Interviewer: A tryptophan sits midway along an exposed strand of our target, a CARDB domain-containing protein from Nitrososphaerota.

The target reads: MPLLFVVLLMQSQAQATDTILGEPTLVDANGMPISGHINVNQKFYIEATLTHQGNAEQQFVYIVQIADERGSTILLKWLGGEVGPGQMLNIAVSWTPAASGTYTIDTFLWDGIHAQNALDANKSVMVSIS

The starting minibinder, 89 residues long, reads: MTLPEKIKKLDEKMKEIFKRVSKVKRKPEPSEKDFEEIMKMANEIMKMFQDIAKSLEEEKGYEVEPEIIIIGPKNLQVFMLLTILPPPQ

Folding the sequences together gives this model.
């Protein structure tokens, strides 16, 4: 069991914070929501709105985990950054699916990769790849 | 150094670069030296990312791709992206 993946698969307890992770939206390179099915080898983005109401800068890690129908993780991406007081960010990571099927995309917002405190509850969306 | 210790040090360095970025963003006219310092810190962090990636590949067999994304000079932002793929079966 890889230590790093074990840590990422263990969901942190969500705590009420000033930082909110929106539901993920599947978008194209222009940021337009994708309707319908997504094809194999079609690059798209897992976008979420990040809103911070706190009085100080907040470090974050946006984590995207993609699992196949069997629950096996096939991709993990971490996007680390910082959000300022009253700021809203649209953050995204890309995925180019290599195989057809139904996948679960889970998104997380933590204050650091080592710190692992959840800034908001994780979100989930399913996608069908043709 | 263990992989968790490397990740902890990475988190600390990320805090440092974000703090520096915030200071530069507050300046009405940031200098060339300000951006040179940000780039120097980013290069240090990239080396740490590459070391962590190498450890993950050697210890766990994962394919790991680190990236640093710098957006600016208006509304300067720095992002750190790590892509982790499971080993091929």
């Amino acid at each position: 069991m890889p230590l790093l993946f074990v840590v990422l698969l263990m969901q942190s307890q969500a705590q009420a914070t000033d930082t909110i992770l929106g539901e993920p939206t599947l978008v194209d390179a222009n940021g337009m929501p994708i309707s319908g099915h997504i094809n194999v080898n079609q690059k798209f983005y897992i976008e979420a709105t990040l809103t911070h109401q706190g009085n100080a800068e907040q470090q974050f890690v946006y984590i995207v985990q993609i699992a196949d129908e069997r629950g096996s993780t096939i991709l993990l991406k971490w996007l680390g950054g910082e959000v300022g007081p009253g700021q809203m960010l649209n953050i995204a990571v890309s995925w180019t699916p290599a195989a057809s099927g139904t996948y679960t995309i889970d998104t997380f917002l933590w204050d650091g990769i080592h710190a692992q405190n959840a800034l908001d509850a994780n979100k989930s969306v399913m996608v069908s790849i043709s | 150094m263990t992989l968790p210790e490397k990740i902890k040090k990475l988190d600390e360095k990320m805090k440092e670069i974000f703090k520096r970025v915030s200071k530069v963003k507050r300046k009405p006219e940031p200098s060339e030296k300000d951006f040179e310092e940000i780039m120097k810190m980013a290069n240090e962090i990239m080396k740490m990312f590459q070391d962590i990636a190498k450890s993950l590949e050697e210890e766990k067999g994962y394919e790991v791709e680190p990236e640093i994304i710098i957006i600016g000079p208006k509304n300067l932002q720095v992002f750190m992206l790590l892509t982790i793929l499971p080993p091929p079966q």

How do they meet?

Designer: The binder's second strand pairs with that strand, backbone to backbone, around the target's W78, while its first helix reaches the target loop carrying I113 and H114. All structures and binding changes here are computed, not measured.

Interviewer: Taking the start as the current lead, how would you characterise the binder mutation P86W?

Designer: Predicted binding is greatly impaired. Proline, just past the second strand, rests on the target's I74, but with tryptophan the binder has no reliable placement. The large ring may not fit there.

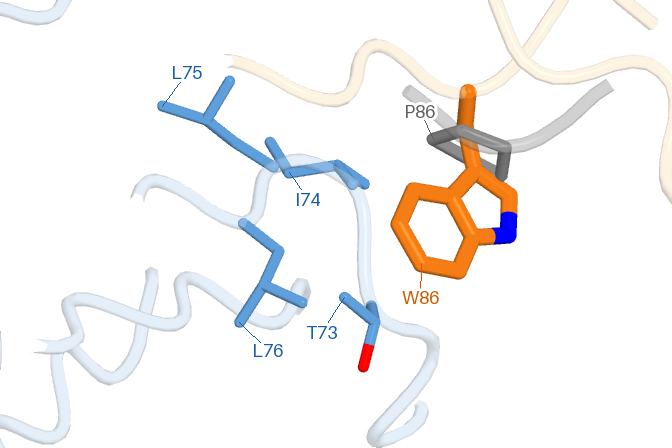
P86W near target residues T73 to L76, with the old side chain gray, the new one orange and the target's residues blue. Each close-up shows one of several predicted models, with close polar atoms joined by dashes; the discussion ignores those that don't recur across predictions.

Interviewer: Tighter or looser after F79R?

Designer: Far looser, as modelled. This second-strand phenylalanine lies against the target's F60, L79 and G81, and arginine leaves the pose uncertain. A charge probably suits that greasy patch poorly.

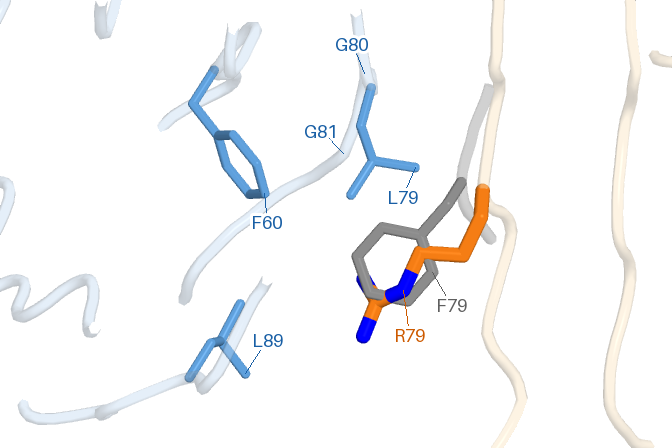
F79R beside the target's F60, L79 and G81.

Interviewer: How does binding shift, if at all, with K60L?

Designer: The prediction shifts downward. Lysine, in the second helix, touches the target's P2, whereas leucine yields no dependable arrangement. That contact alone doesn't explain the loss.

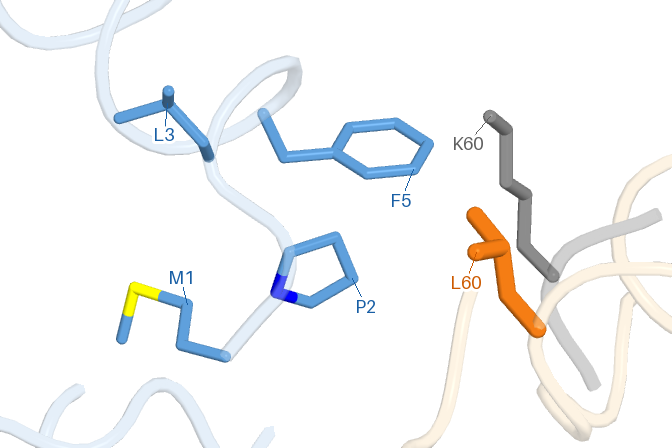
K60L with the target's M1, P2, L3 and F5.

Interviewer: Does I7K reduce affinity?

Designer: Yes, predicted affinity falls. This first-helix isoleucine sits against the target's I113 and H114, and with lysine the docking becomes uncertain. That loop seems to prefer a nonpolar partner.

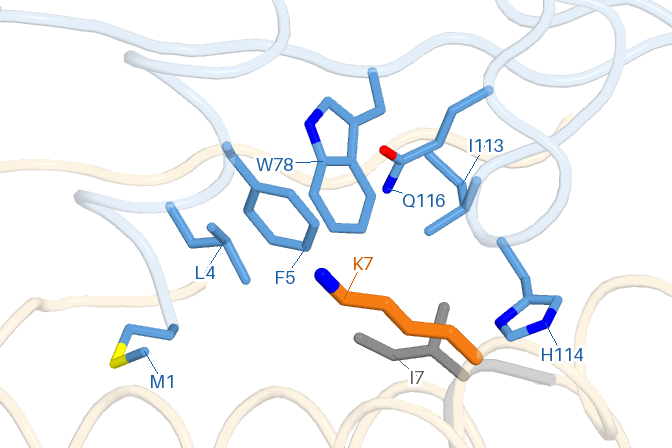
I7K near the target's W78, I113 and H114.

Interviewer: Would the binder hold on more firmly with L81Y?

Designer: No, much less firmly in the prediction. Leucine, on the second strand, meets the target's K77 and L79, while the tyrosine design finds no convincing position. Its ring may crowd the paired strands.

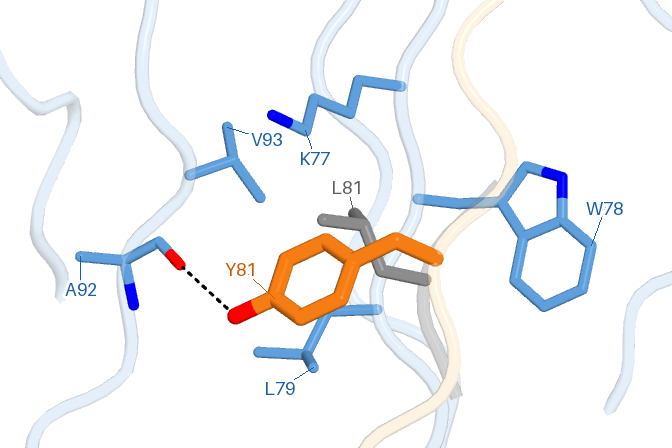
L81Y alongside the target's K77, L79 and V93.

Interviewer: Will K15E let it engage more strongly?

Designer: No, weaker engagement is expected. This first-helix lysine only grazes the target's Q59, yet glutamate leaves the complex poorly defined. Reversing the charge may be the cause.

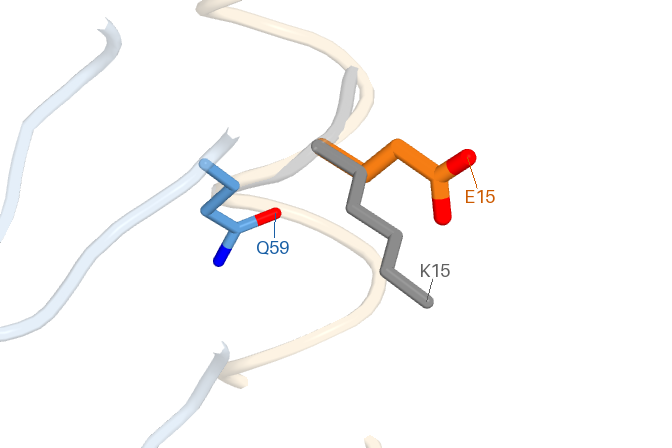
K15E and the target's Q59.

Interviewer: What is the outcome of L82Y?

Designer: Severely impaired binding is predicted. This second-strand leucine both leans on the target's W78 and hydrogen-bonds to its backbone. Tyrosine gives no trustworthy pose, perhaps because its bulk cannot be accommodated beside the tryptophan.

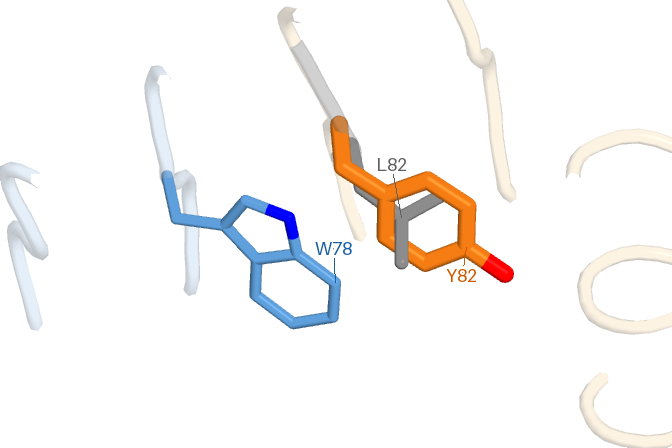
L82Y next to the target's W78.

Interviewer: Is Y62S tighter or looser?

Designer: Much looser, by prediction. Tyrosine, in a binder loop, covers the target's P2 and F5, and with serine the placement is unclear. Losing the ring probably removes packing, against the target or within the binder.

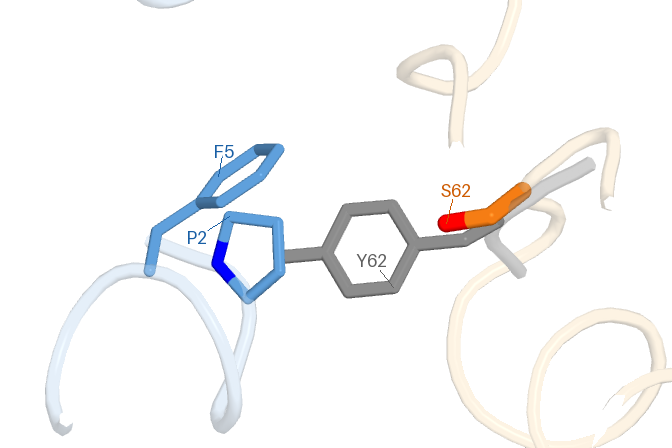
Y62S with the target's P2 and F5.

Interviewer: Does binding shift with K15Q?

Designer: Predicted binding hardly shifts. Glutamine brushes the target's Q59 as lysine does, though the binder's F79 loses touch with the target's G81. The positive charge appears dispensable. The start remains the current lead.

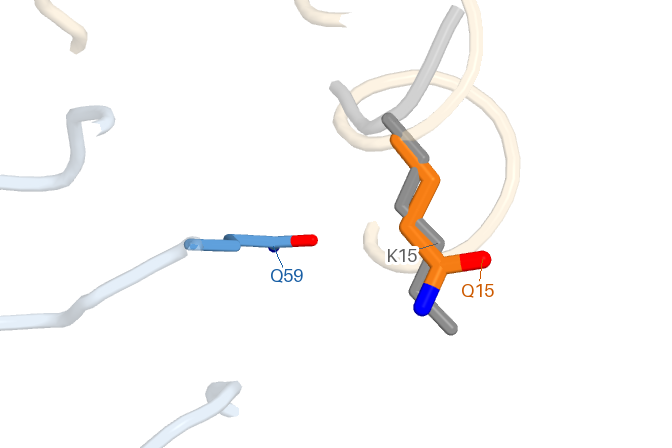
K15Q near the target's Q59.

Interviewer: Does M80F lower affinity?

Designer: No, computed affinity rises, and this design becomes the current lead. Either residue bonds through the second strand's backbone to the target's G80, while the binder's L81 now loses contact with the target's K77. The contacts don't explain the gain, although phenylalanine may steady the strand.

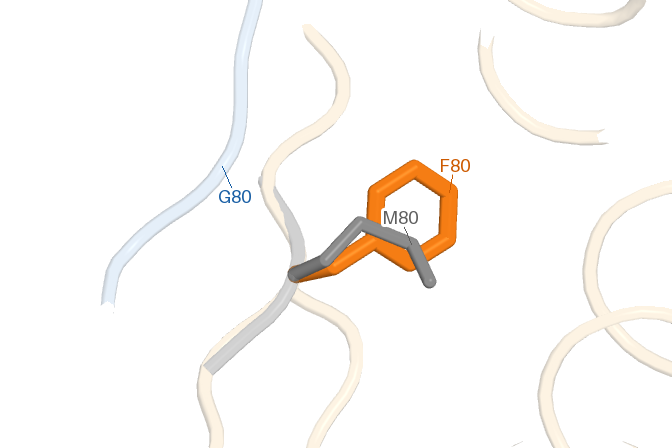
M80F beside the target's G80.

Interviewer: Would adding F49M give a firmer hold?

Designer: Yes, a far firmer one in the model, so it joins M80F in the current lead. Phenylalanine reaches from the second helix to the target's W78, whereas methionine makes no consistent target contact. Possibly the flexible side chain lets its neighbours settle better around the tryptophan.

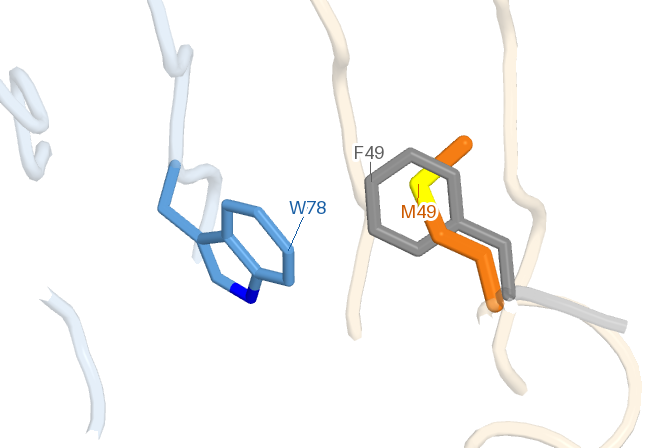
F49M and the target's W78.

Interviewer: Will V78H strengthen engagement?

Designer: No, it is predicted to weaken it. Both residues, on the second strand, only skim the target's G80 and G81. Elsewhere, the binder's S22 loses its hydrogen bond to the target's E82, and its F79 parts from the target's G81. Valine favors strands and may keep this region aligned.

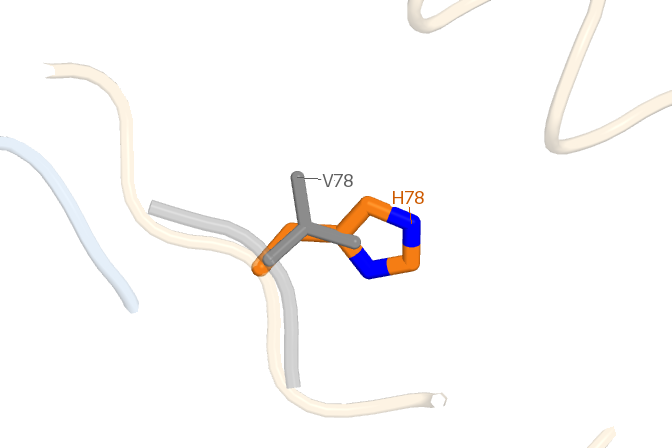
V78H on the binder, with no target residue close enough to be drawn.

Interviewer: How would you describe I84V?

Designer: Modelled binding is impaired. Valine keeps the second strand's backbone bond to the target's L76 and still touches both L76 and W78. With the same partners but one less carbon, it presumably fills the space less well.

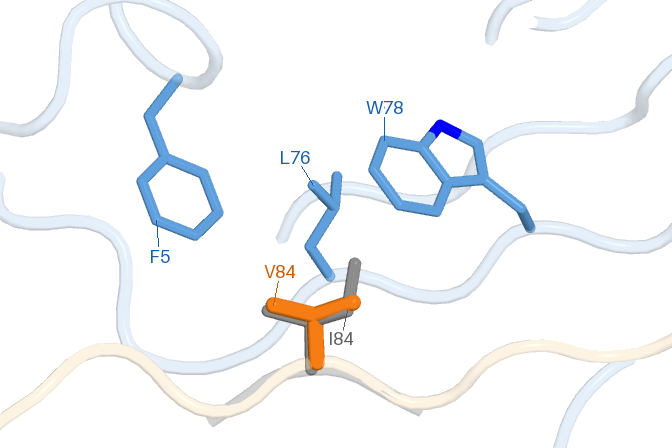
I84V among the target's F5, L76 and W78.

Interviewer: Tighter or looser with I7Y?

Designer: Tighter, as predicted, and the current lead takes it on. Tyrosine keeps isoleucine's contacts with the target's I113 and H114. New backbone hydrogen bonds appear from the binder's P4 to the target's H114, and from its D11 to the target's Q59. A broad, uncharged ring may seat the helix in a way lysine cannot.

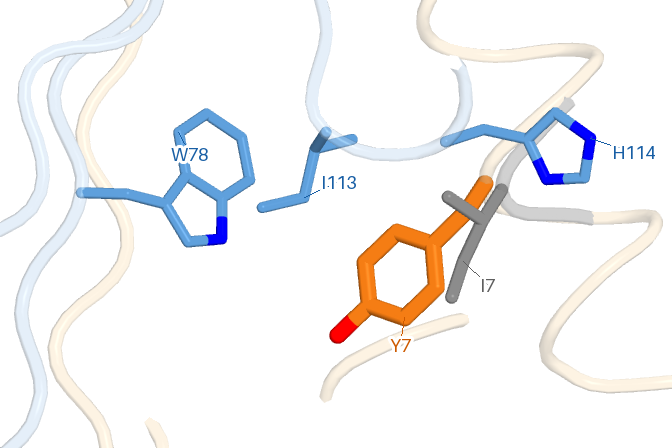
I7Y with the target's W78, I113 and H114.

Interviewer: Which way, if any, does K15D move binding?

Designer: Downward, in the prediction. Aspartate has the same faint contact with the target's Q59 as lysine. Since both acids do worse here and glutamine is tolerated, negative charge is the likely problem.

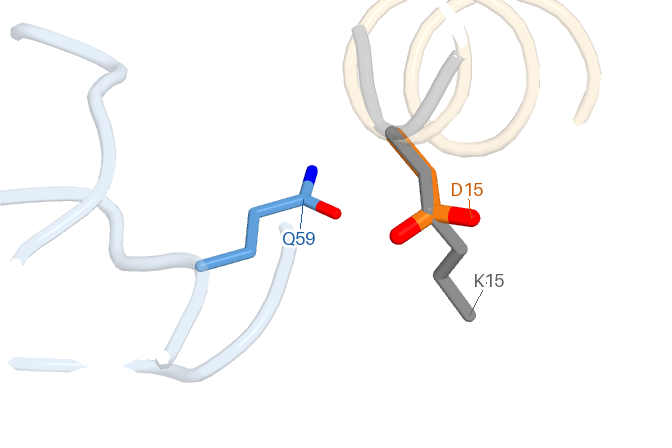
K15D beside the target's Q59.

Interviewer: Does L81F cost affinity?

Designer: Yes, expected affinity drops sharply. Phenylalanine keeps leucine's contact with the target's L79 and also reaches its V93. Together with the tyrosine design, this suggests that an aromatic ring fits poorly here, even when it touches more of the target.

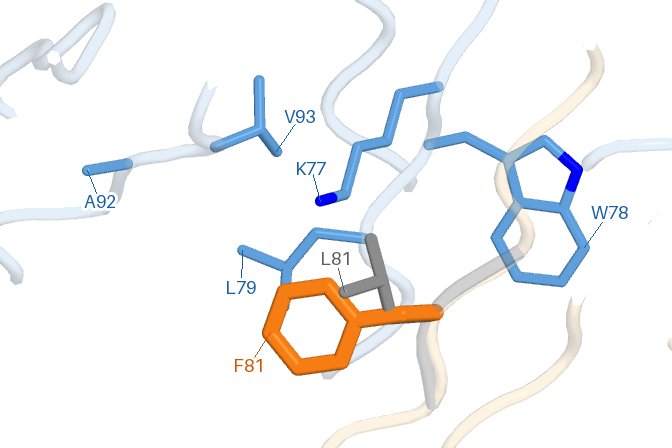
L81F near the target's K77, L79 and V93.

Interviewer: Would L81I hold the target more firmly?

Designer: No, the modelled hold is about the same, so leucine stays. Isoleucine touches the target's K77 as well as L79, while the binder's F79 comes away from the target's F60. An aliphatic side chain of this size seems sufficient in either shape.

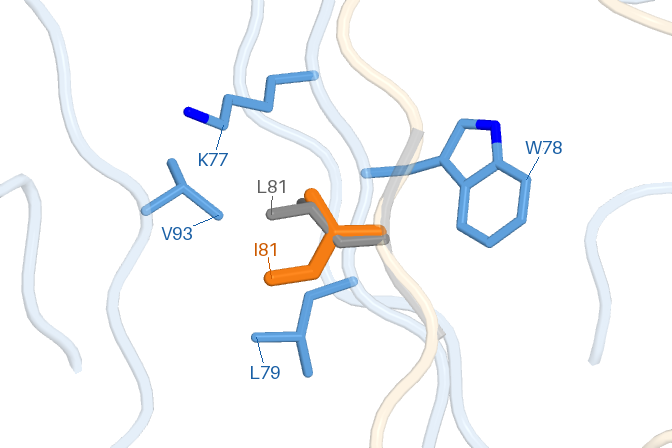
L81I alongside the target's K77, W78, L79 and V93.

Interviewer: Will L85I make the binder engage more strongly?

Designer: Yes, stronger engagement is predicted, and the mutation is carried forward. Both residues lie against the target's L75, so the contacts offer no clear reason. Isoleucine branches close to the backbone and favors an extended chain, which may stabilise the end of the second strand.

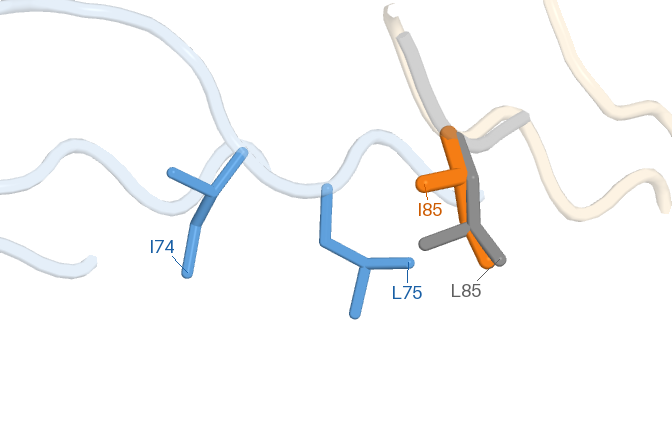
L85I with the target's I74 and L75.

Interviewer: Which design ranks best overall?

Designer: The one combining I7Y, F49M, M80F and L85I. Its predicted binding is far better than the start's, and its interface is modelled with confidence.

Its sequence is: MTLPEKYKKLDEKMKEIFKRVSKVKRKPEPSEKDFEEIMKMANEIMKMMQDIAKSLEEEKGYEVEPEIIIIGPKNLQVFFLLTIIPPPQ

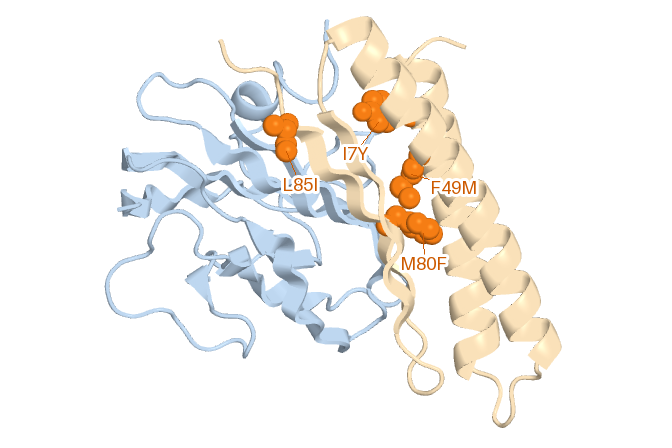
The whole final complex, with the target pale blue, the binder pale orange and the side chains that differ from the start as orange spheres.

Interviewer: So what does this target want from a binder?

Designer: The predictions favor a strand whose positions 80, 82 and 84 form backbone hydrogen bonds with the target's G80, W78 and L76. Along that binder strand, they favor phenylalanine at 79 for the target's F60 and L79, leucine or isoleucine at 81, leucine at 82 against the target's W78, and isoleucines at 84 and 85 for its L76 and L75, followed by proline. Valine at binder position 78, phenylalanine at 80 and methionine at 49 are also preferred, though their side chains may act indirectly.

On the binder's first helix, the favored design sets Y7 against the target's I113 and H114, with D11 hydrogen-bonding to that loop's backbone. Farther along, F18 covers the target's Q59, G81 and E82, S22 bonds to its E82, and R26 forms a salt bridge with its E57. No design varies D11, F18, S22 or R26, so their importance is inferred from contacts alone.

In the binder, the predictions disfavor aromatic rings at 81 and 82, tryptophan at 86, positive charge at 7 and 79, and negative charge at 15. They also argue against histidine at 78, leucine at 60, and shrinking the side chains at 62 or 84.